The target was the RNA polymerase sigma factor 54 DNA-binding domain-containing protein from Bacillales.

Target sequence: MNDQFSSALDASESSAASSTQVKSLLKDYVLNENKTKPLSDQKLADVIKKVHGISVSRRTIAKNREDLNIPSSSRRKEIGS

Starting minibinder sequence: PSMRELIRDLLELYKQMSDEERAKFERMIDRQGKGRPVKYILRAGKAGLSEEDLVDIAGGHKDRISEILREMRRALQ

Backbone model:
């Protein structure tokens, strides 16, 4: 049995729990946002901090968003009303 | 009515609800699976986000929020 796999799984579990929580919130906010005025990474960081008490930087939001294959706010913006 | 007006009505009504009414309402929206934006709006409003920010958070769901507001009013009867 590979103990390194079990160790990596434990470390990933701890890190994944924190990252998984942020990713879940990002998905929800992006899914429900105004598509003509998408939420910027800074706004997402601000909202997640204020509403959920999770301090994340804009850079961390961008990294987690990219991991989810979610484009930047400017690329998510729909033209028109 | 505008999204801003709907959000304002939602927050005012929720504020007037008792703890029992709020629990009943939250169970209802959890069972529907489509009330998650409403829960985030309510939580964001409690955290003190502006109405403008709340509109941006929920801007794609005007019809859903209207439906939930109607159901919320019915739940209070």
């Amino acid at each position: 049995m590979n103990d390194q796999f079990s160790s990596a799984l434990d470390a990933s579990e701890s890190s994944a729990a924190s990252s998984t929580q942020v990713k879940s919130l990002l998905k929800d906010y992006v899914l429900n946002e105004n598509k003509t005025k998408p939420l910027s990474d800074q706004k997402l960081a601000d909202v997640i901090k204020k509403v959920h008490g999770i301090s994340v930087s804009r850079r961390t939001i961008a990294k987690n968003r990219e991991d989810l294959n979610i484009p930047s706010s400017s690329r998510r913006k729909e033209i028109g009303s | 009515p505008s999204m801003r007006e709907l959000i304002r009505d939602l927050l005012e009504l929720y504020k007037q609800m008792s703890d029992e009414e709020r629990a009943k309402f939250e169970r209802m929206i959890d069972r529907q699976g489509k009330g998650r934006p409403v829960k985030y709006i309510l939580r964001a409003g409690k955290a003190g986000l502006s109405e403008e920010d709340l509109v941006d958070i929920a801007g794609g769901h005007k019809d859903r929020i209207s439906e939930i507001l109607r159901e919320m009013r019915r739940a209070l009867q």

All structures and effects on binding described here were predicted by computation, and none was measured in the laboratory.

Adding A44V and I57M to the starting binder was predicted to make binding weaker. Binder A44, in helix 3, had grazed target V51, while I57, in helix 4, had rested against target Y29 and V47. The variant could not be placed on the target with confidence. A bulkier valine or a longer, more flexible methionine may have fitted this hydrophobic patch poorly. The starting design remained the running best.

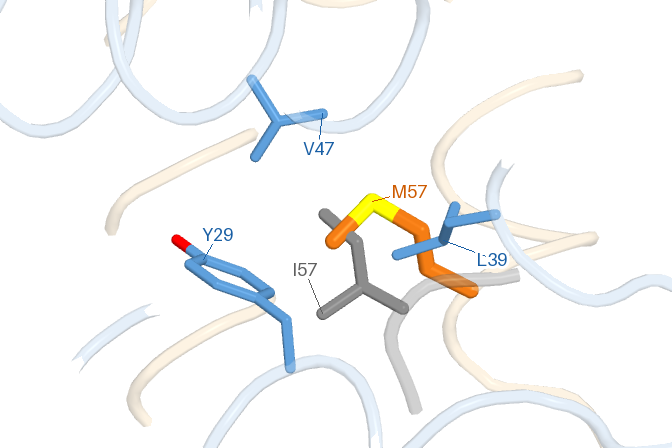
Binder I57M beside target Y29, L39 and V47, with the old side chain in gray, the new one in orange and target residues in blue. These views use one predicted model apiece and draw its polar contacts as dashes; the text follows the consensus of the predictions, so the two can differ.

Edited by A44L and E52Y, the binder was expected to bind the target much less strongly. Binder E52, in helix 4, had no lasting partner, A44 had lain close to target V51, and the variant gave no reliable complex. Both enlargements of position 44 had now accompanied a decline, suggesting limited room there, although neither was tested alone. The pair was discarded.

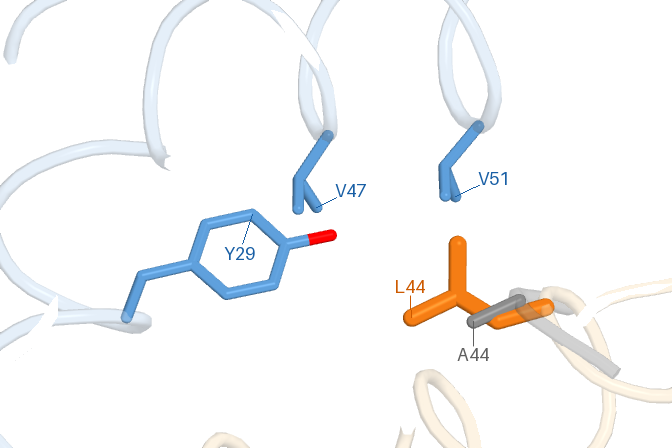
Binder A44L, overlaid on the earlier design's pose, near target Y29, V47 and V51.

Basically, Y40F and A58G left predicted binding about where it was. Binder Y40, in helix 3, had lain against target L25, D28, Y29 and H52 and hydrogen-bonded to D28. Phenylalanine, which lacks the hydroxyl, kept only the packing against D28. Binder position 58, in helix 4, brushed target N32 before and after. The lost contacts apparently cost little, but neither substitution was kept.

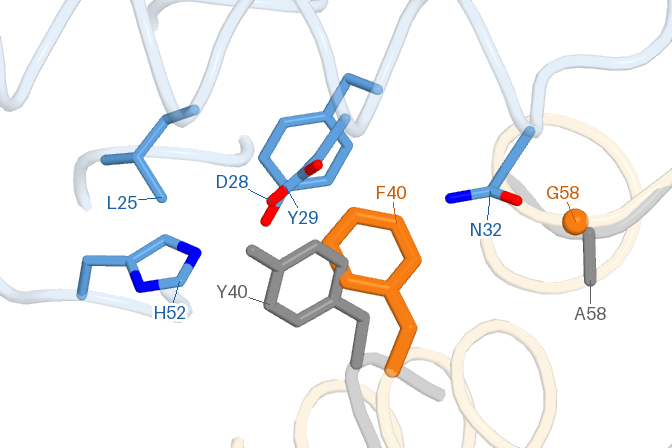
Binder Y40F and A58G with target L25, D28, Y29, N32 and H52.

The computed effect of P37I and A44G on binding was positive. Both sat in helix 3, where I37 leaned on target N32 as proline had, and G44 stayed in marginal contact with target V51. Elsewhere, binder D53 added packing to its salt bridge with target K43. Replacing a rigid proline or removing a methyl group may have let the helices settle more closely on the target. This variant became the running best.

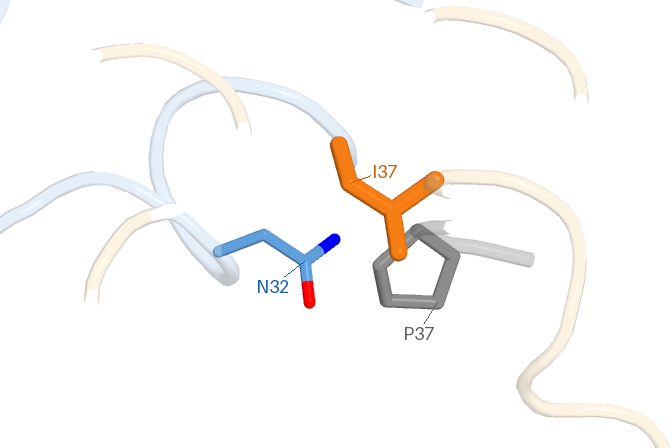
Binder P37I next to target N32.

Carrying I57E and G59T, the binder formed a modelled interaction far weaker than that of the running best. Binder I57 had covered target Y29 and V47, and the loop residue G59 had skimmed target N32, E33 and N34. No dependable bound arrangement emerged. Burying a carboxylate against hydrophobic residues is usually costly, and threonine may also have strained a loop suited to glycine. Both substitutions were dropped.

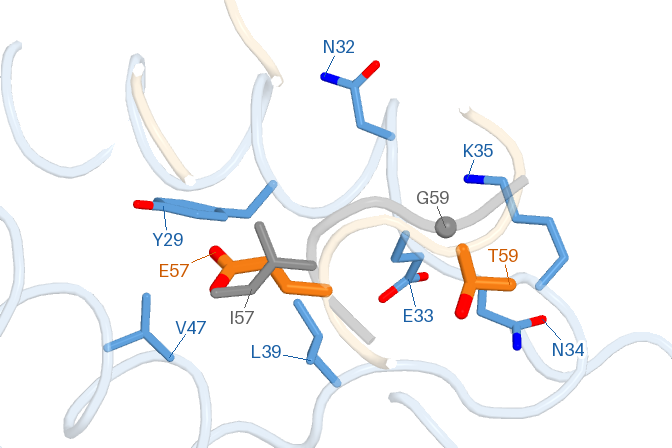
Binder I57E and G59T, overlaid on the earlier design's pose, near target Y29, N32, E33, N34 and V47.

As a variant of the running best, H61N was a stronger predicted binder. The histidine, in the loop after helix 4, had both hydrogen-bonded to target N32 and pressed against it. Asparagine kept the hydrogen bond without the packing. Since this substitution came alone, a compact amide seemed to suit that polar site better than a ring did. H61N was carried forward.

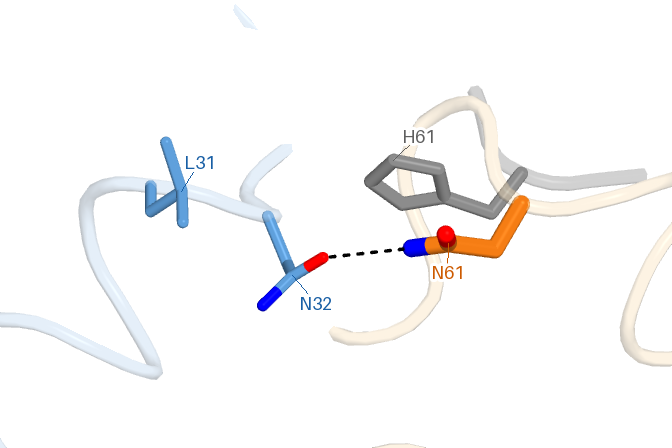
Binder H61N beside target L31 and N32.

Adding G48I was expected to weaken binding. The glycine, in the loop between helices 3 and 4, had only just reached target K50, whereas isoleucine packed against it. However, binder A47 lost its own contact with K50, and binder D56 lost its backbone hydrogen bond to the backbone of target N34. The branched side chain may have shifted the loop and its adjoining helices, costing more than it added. G48 was retained.

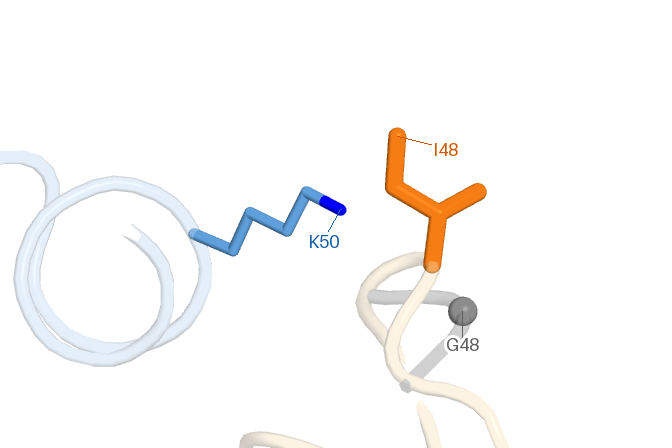
Binder G48I next to target K50.

With Y40N and E71A, the binder was predicted to hold the target less strongly. Binder N40 still hydrogen-bonded to target D28 and touched Y29, but lacked the tyrosine's packing against D28 and H52. Binder position 71, in helix 5, had no persistent target contact in either form. The decline could have come from the small polar residue at position 40 or indirectly from E71A. Neither was kept.

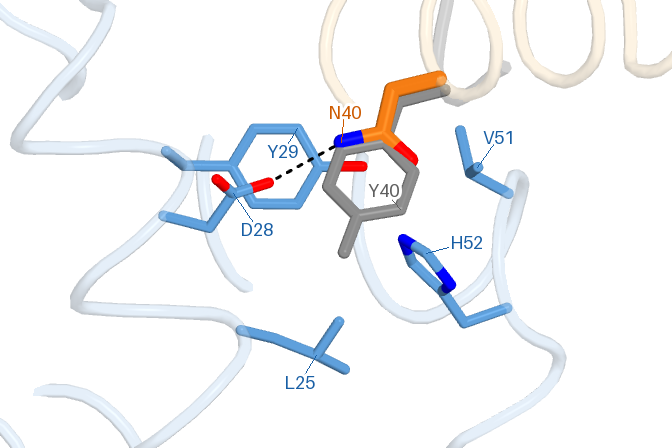
Binder Y40N among target L25, D28, Y29, V51 and H52.

Together, D53T and I57F, both in helix 4, pushed computed binding downward. Binder D53 had packed against target K43 and formed a salt bridge with it, while neutral threonine offered only a hydrogen bond. Binder F57 kept the contacts with target Y29 and V47 and also reached L39. The wider coverage may not have made up for the lost charge pair, or the ring itself may have fitted awkwardly. The running best stood.

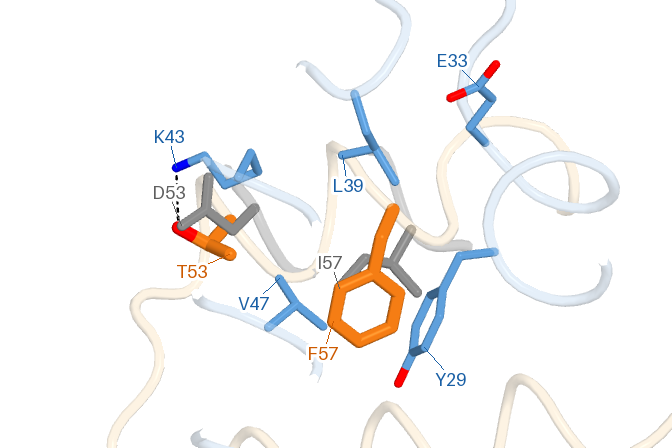
Binder I57F and D53T with target Y29, E33, L39, K43 and V47.

The predicted effect of L49Y and I57L on binding was strongly negative. The binder's loop residue L49 had lightly touched target V47, K50 and V51, and I57 had sat on Y29 and V47. The variant's position on the target was uncertain. Tyrosine may have been too large for the loop site, and leucine, although the same size as isoleucine, branches differently. The pair was set aside.

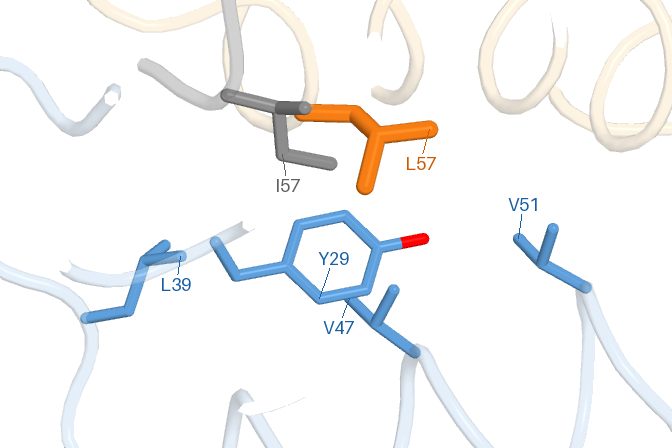
Binder I57L near target Y29, L39, V47 and V51.

Carrying L49G and D53E, the binder made a weaker modelled interaction than the running best. Binder G49 retained only a faint contact with target K50, and E53 lay against K50 instead of pairing with target K43. Binder D56 took over the K43 salt bridge, giving up target K37 and its backbone bond to N34. Binder R36 gained packing against target D28, and G60 a backbone hydrogen bond to target N32, but these apparently did not compensate for the rearrangement along helix 4. Both substitutions were dropped.

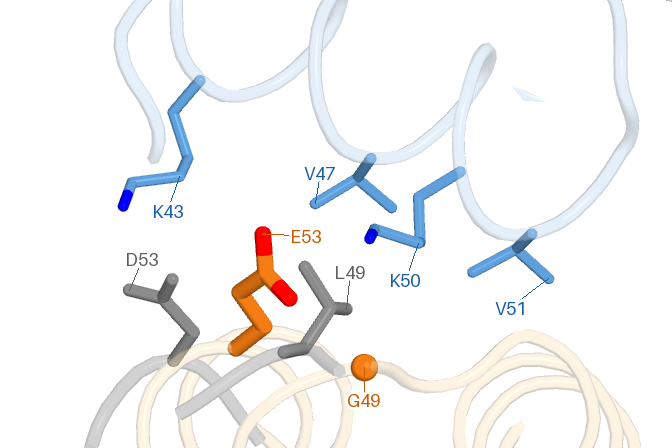
Binder D53E and L49G with target K43, V47, K50 and V51.

The variant with R43I and E52D was predicted to bind about as well as the running best. In helix 3, binder I43 packed against target V51, which arginine had only grazed, and binder Y40 also reached V51. Binder E52 had formed a salt bridge with target K37 in the running best, and the shorter aspartate lost it. The gain and loss may have cancelled, or both may have been minor. Neither substitution was adopted.

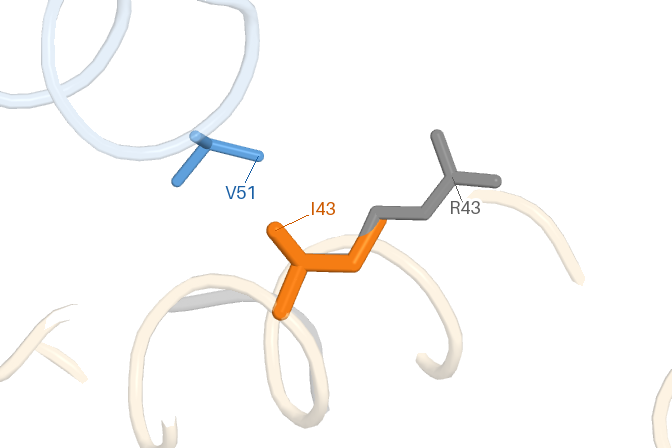
Binder R43I next to target V51.

Adding Y40T was expected to make little difference to binding. Threonine stayed against target Y29 but lost the tyrosine's contacts with D28 and H52, including the hydrogen bond, while binder I57 gained contact with target L39. The aromatic ring therefore appeared dispensable, so its absence alone was unlikely to explain the earlier decline with Y40N and E71A. The running best kept Y40.

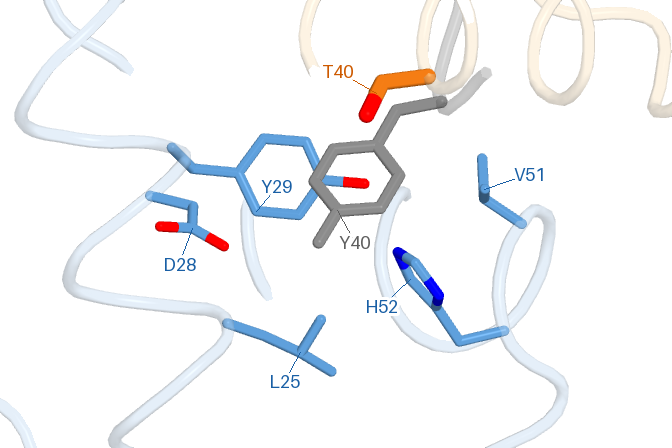
Binder Y40T among target L25, D28, Y29, V51 and H52.

Once edited by L49V and D56S, the binder was predicted to bind far less strongly. Binder D56, in helix 4, had held target K37 through packing and a salt bridge, and N34 through the backbone, while L49 had bordered target V47, K50 and V51. No convincing complex was found. Serine cannot supply the charge pair, a plausible cause, although the shorter, beta-branched valine may also have disturbed the loop. Both were discarded.

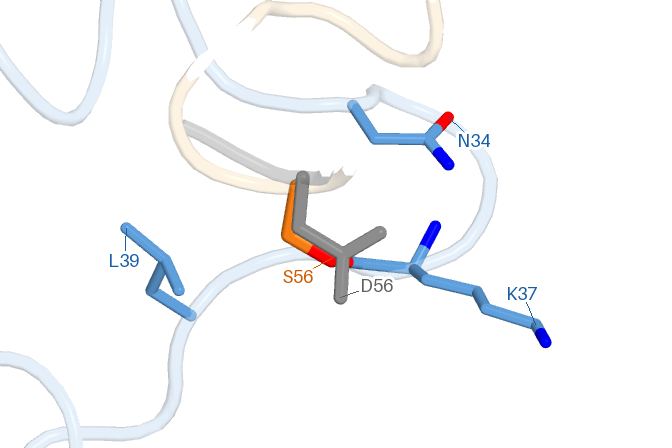
Binder D56S near target N34, K37 and L39.

In combination, A47H and I57Q drove computed binding sharply downward. Binder A47, at the end of helix 3, had rested against target K50, and I57 against Y29 and V47. The variant had no well-defined placement. As with I57E, a polar group probably suited the hydrophobic patch poorly, and histidine may also have crowded K50. The running best was unchanged.

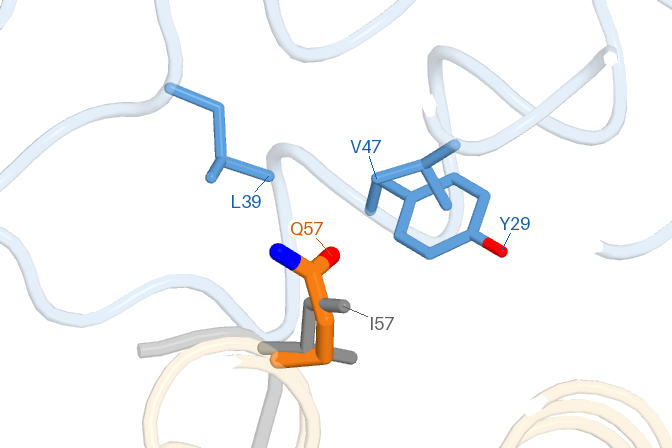
Binder I57Q beside target Y29, L39 and V47.

The modelled effect of Y40W and I57V on binding was negative. Binder W40 still covered target D28, Y29 and H52 and added V51, but lost the hydrogen bond to D28. The smaller V57 still met target Y29 and V47. Binder G60 gained a backbone bond to target N32 while D56 lost its bond to N34, the exchange also seen with L49G and D53E. The altered side-chain sizes may have reseated the binder less favorably, and the pair was not kept.

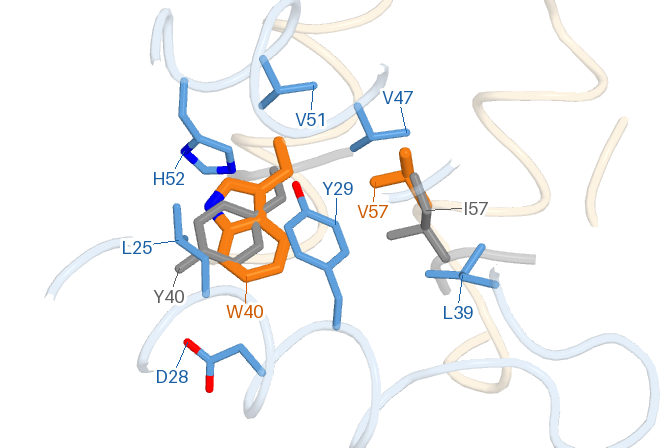
Binder Y40W and I57V with target D28, Y29, V47, V51 and H52.

Carrying G60N and L69R, the binder formed a predicted interaction stronger than that of the running best. Binder loop position 60 only brushed target N32 before and after, and position 69, in helix 5, had no stable target contact as either residue. The contacts did not explain the improvement. Both substitutions were carried forward.

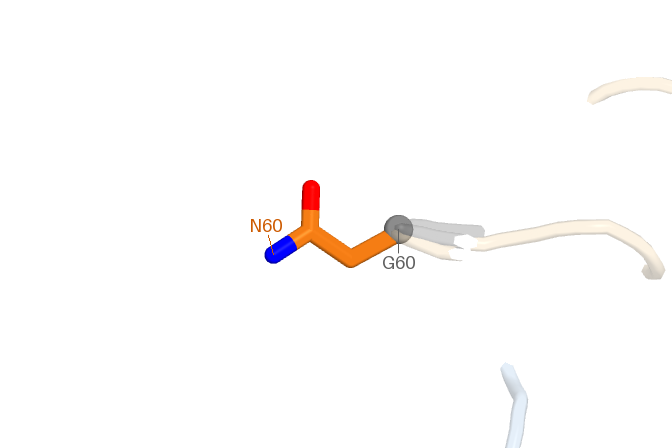
Binder G60N, with the old binder overlaid on the new pose and no target residue close enough to be drawn.

As a variant of the running best, R64A with E71Q was a much stronger predicted binder. Both sat in helix 5. Binder R64 had grazed target N32, whereas A64, like position 71 before and after, made no consistent contact. Elsewhere, the binder's loop residue K34 gained a hydrogen bond to N32. Removing the long, positive arginine may have made room for that lysine, but neither substitution was tested alone. Both were kept.

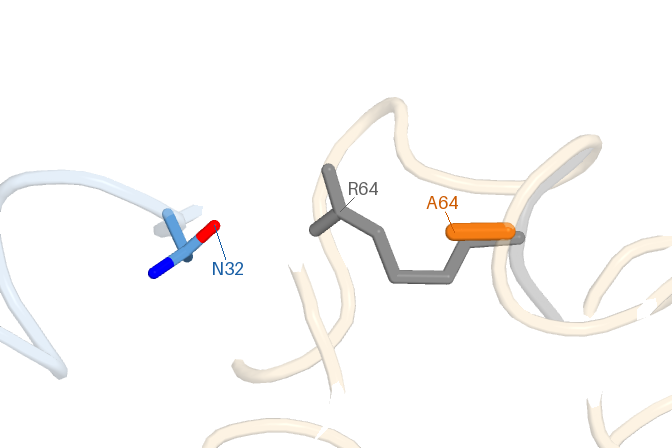
Binder R64A near target N32.

That variant was the best overall, with a confidently modelled interface and far better predicted binding than the starting design. It carried P37I, A44G, G60N, H61N, R64A, L69R and E71Q.

Final sequence: PSMRELIRDLLELYKQMSDEERAKFERMIDRQGKGRIVKYILRGGKAGLSEEDLVDIAGNNKDAISEIRRQMRRALQ

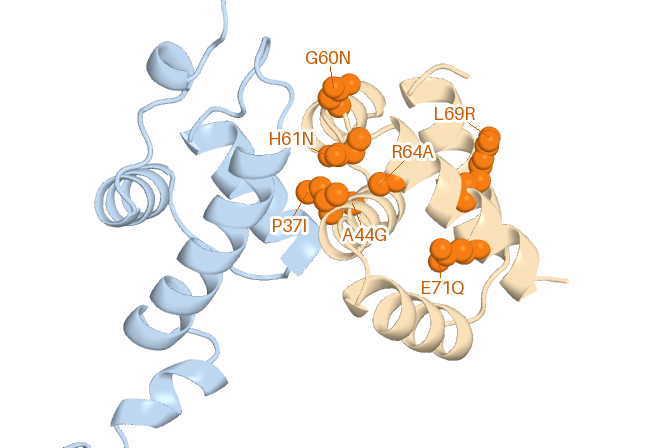
The whole final complex, with the target in pale blue, the binder in pale orange and side chains that differ from the start as orange spheres.

Overall, the predictions favored a hydrophobic center flanked by charge pairs. Binder I57 covered target Y29, L39 and V47, with L49 against V47 and K50 and A47 against K50. Every variant that replaced I57 or L49 had weaker predicted binding, even with conservative replacements, although each also carried another substitution. Aspartates were favored at binder positions 53 and 56, paired with target K43 and K37 respectively. Loss of the backbone bond between binder D56 and target N34 repeatedly accompanied a decline.

Around target N32, the predictions favored hydrogen bonds from binder N61 and K34, with I37 packed alongside. Binder R36 and Y40 engaged target D28, but position 40 was more forgiving than its broad contacts suggested and accepted threonine. The pairs G60N with L69R and R64A with E71Q were also favored despite little direct contact. The changes the predictions argued against, mostly on the evidence of paired substitutions, were added bulk at binder positions 44, 47 and 48, loss of the aspartates facing the target's lysines, and polar or reshaped side chains in place of L49 and I57.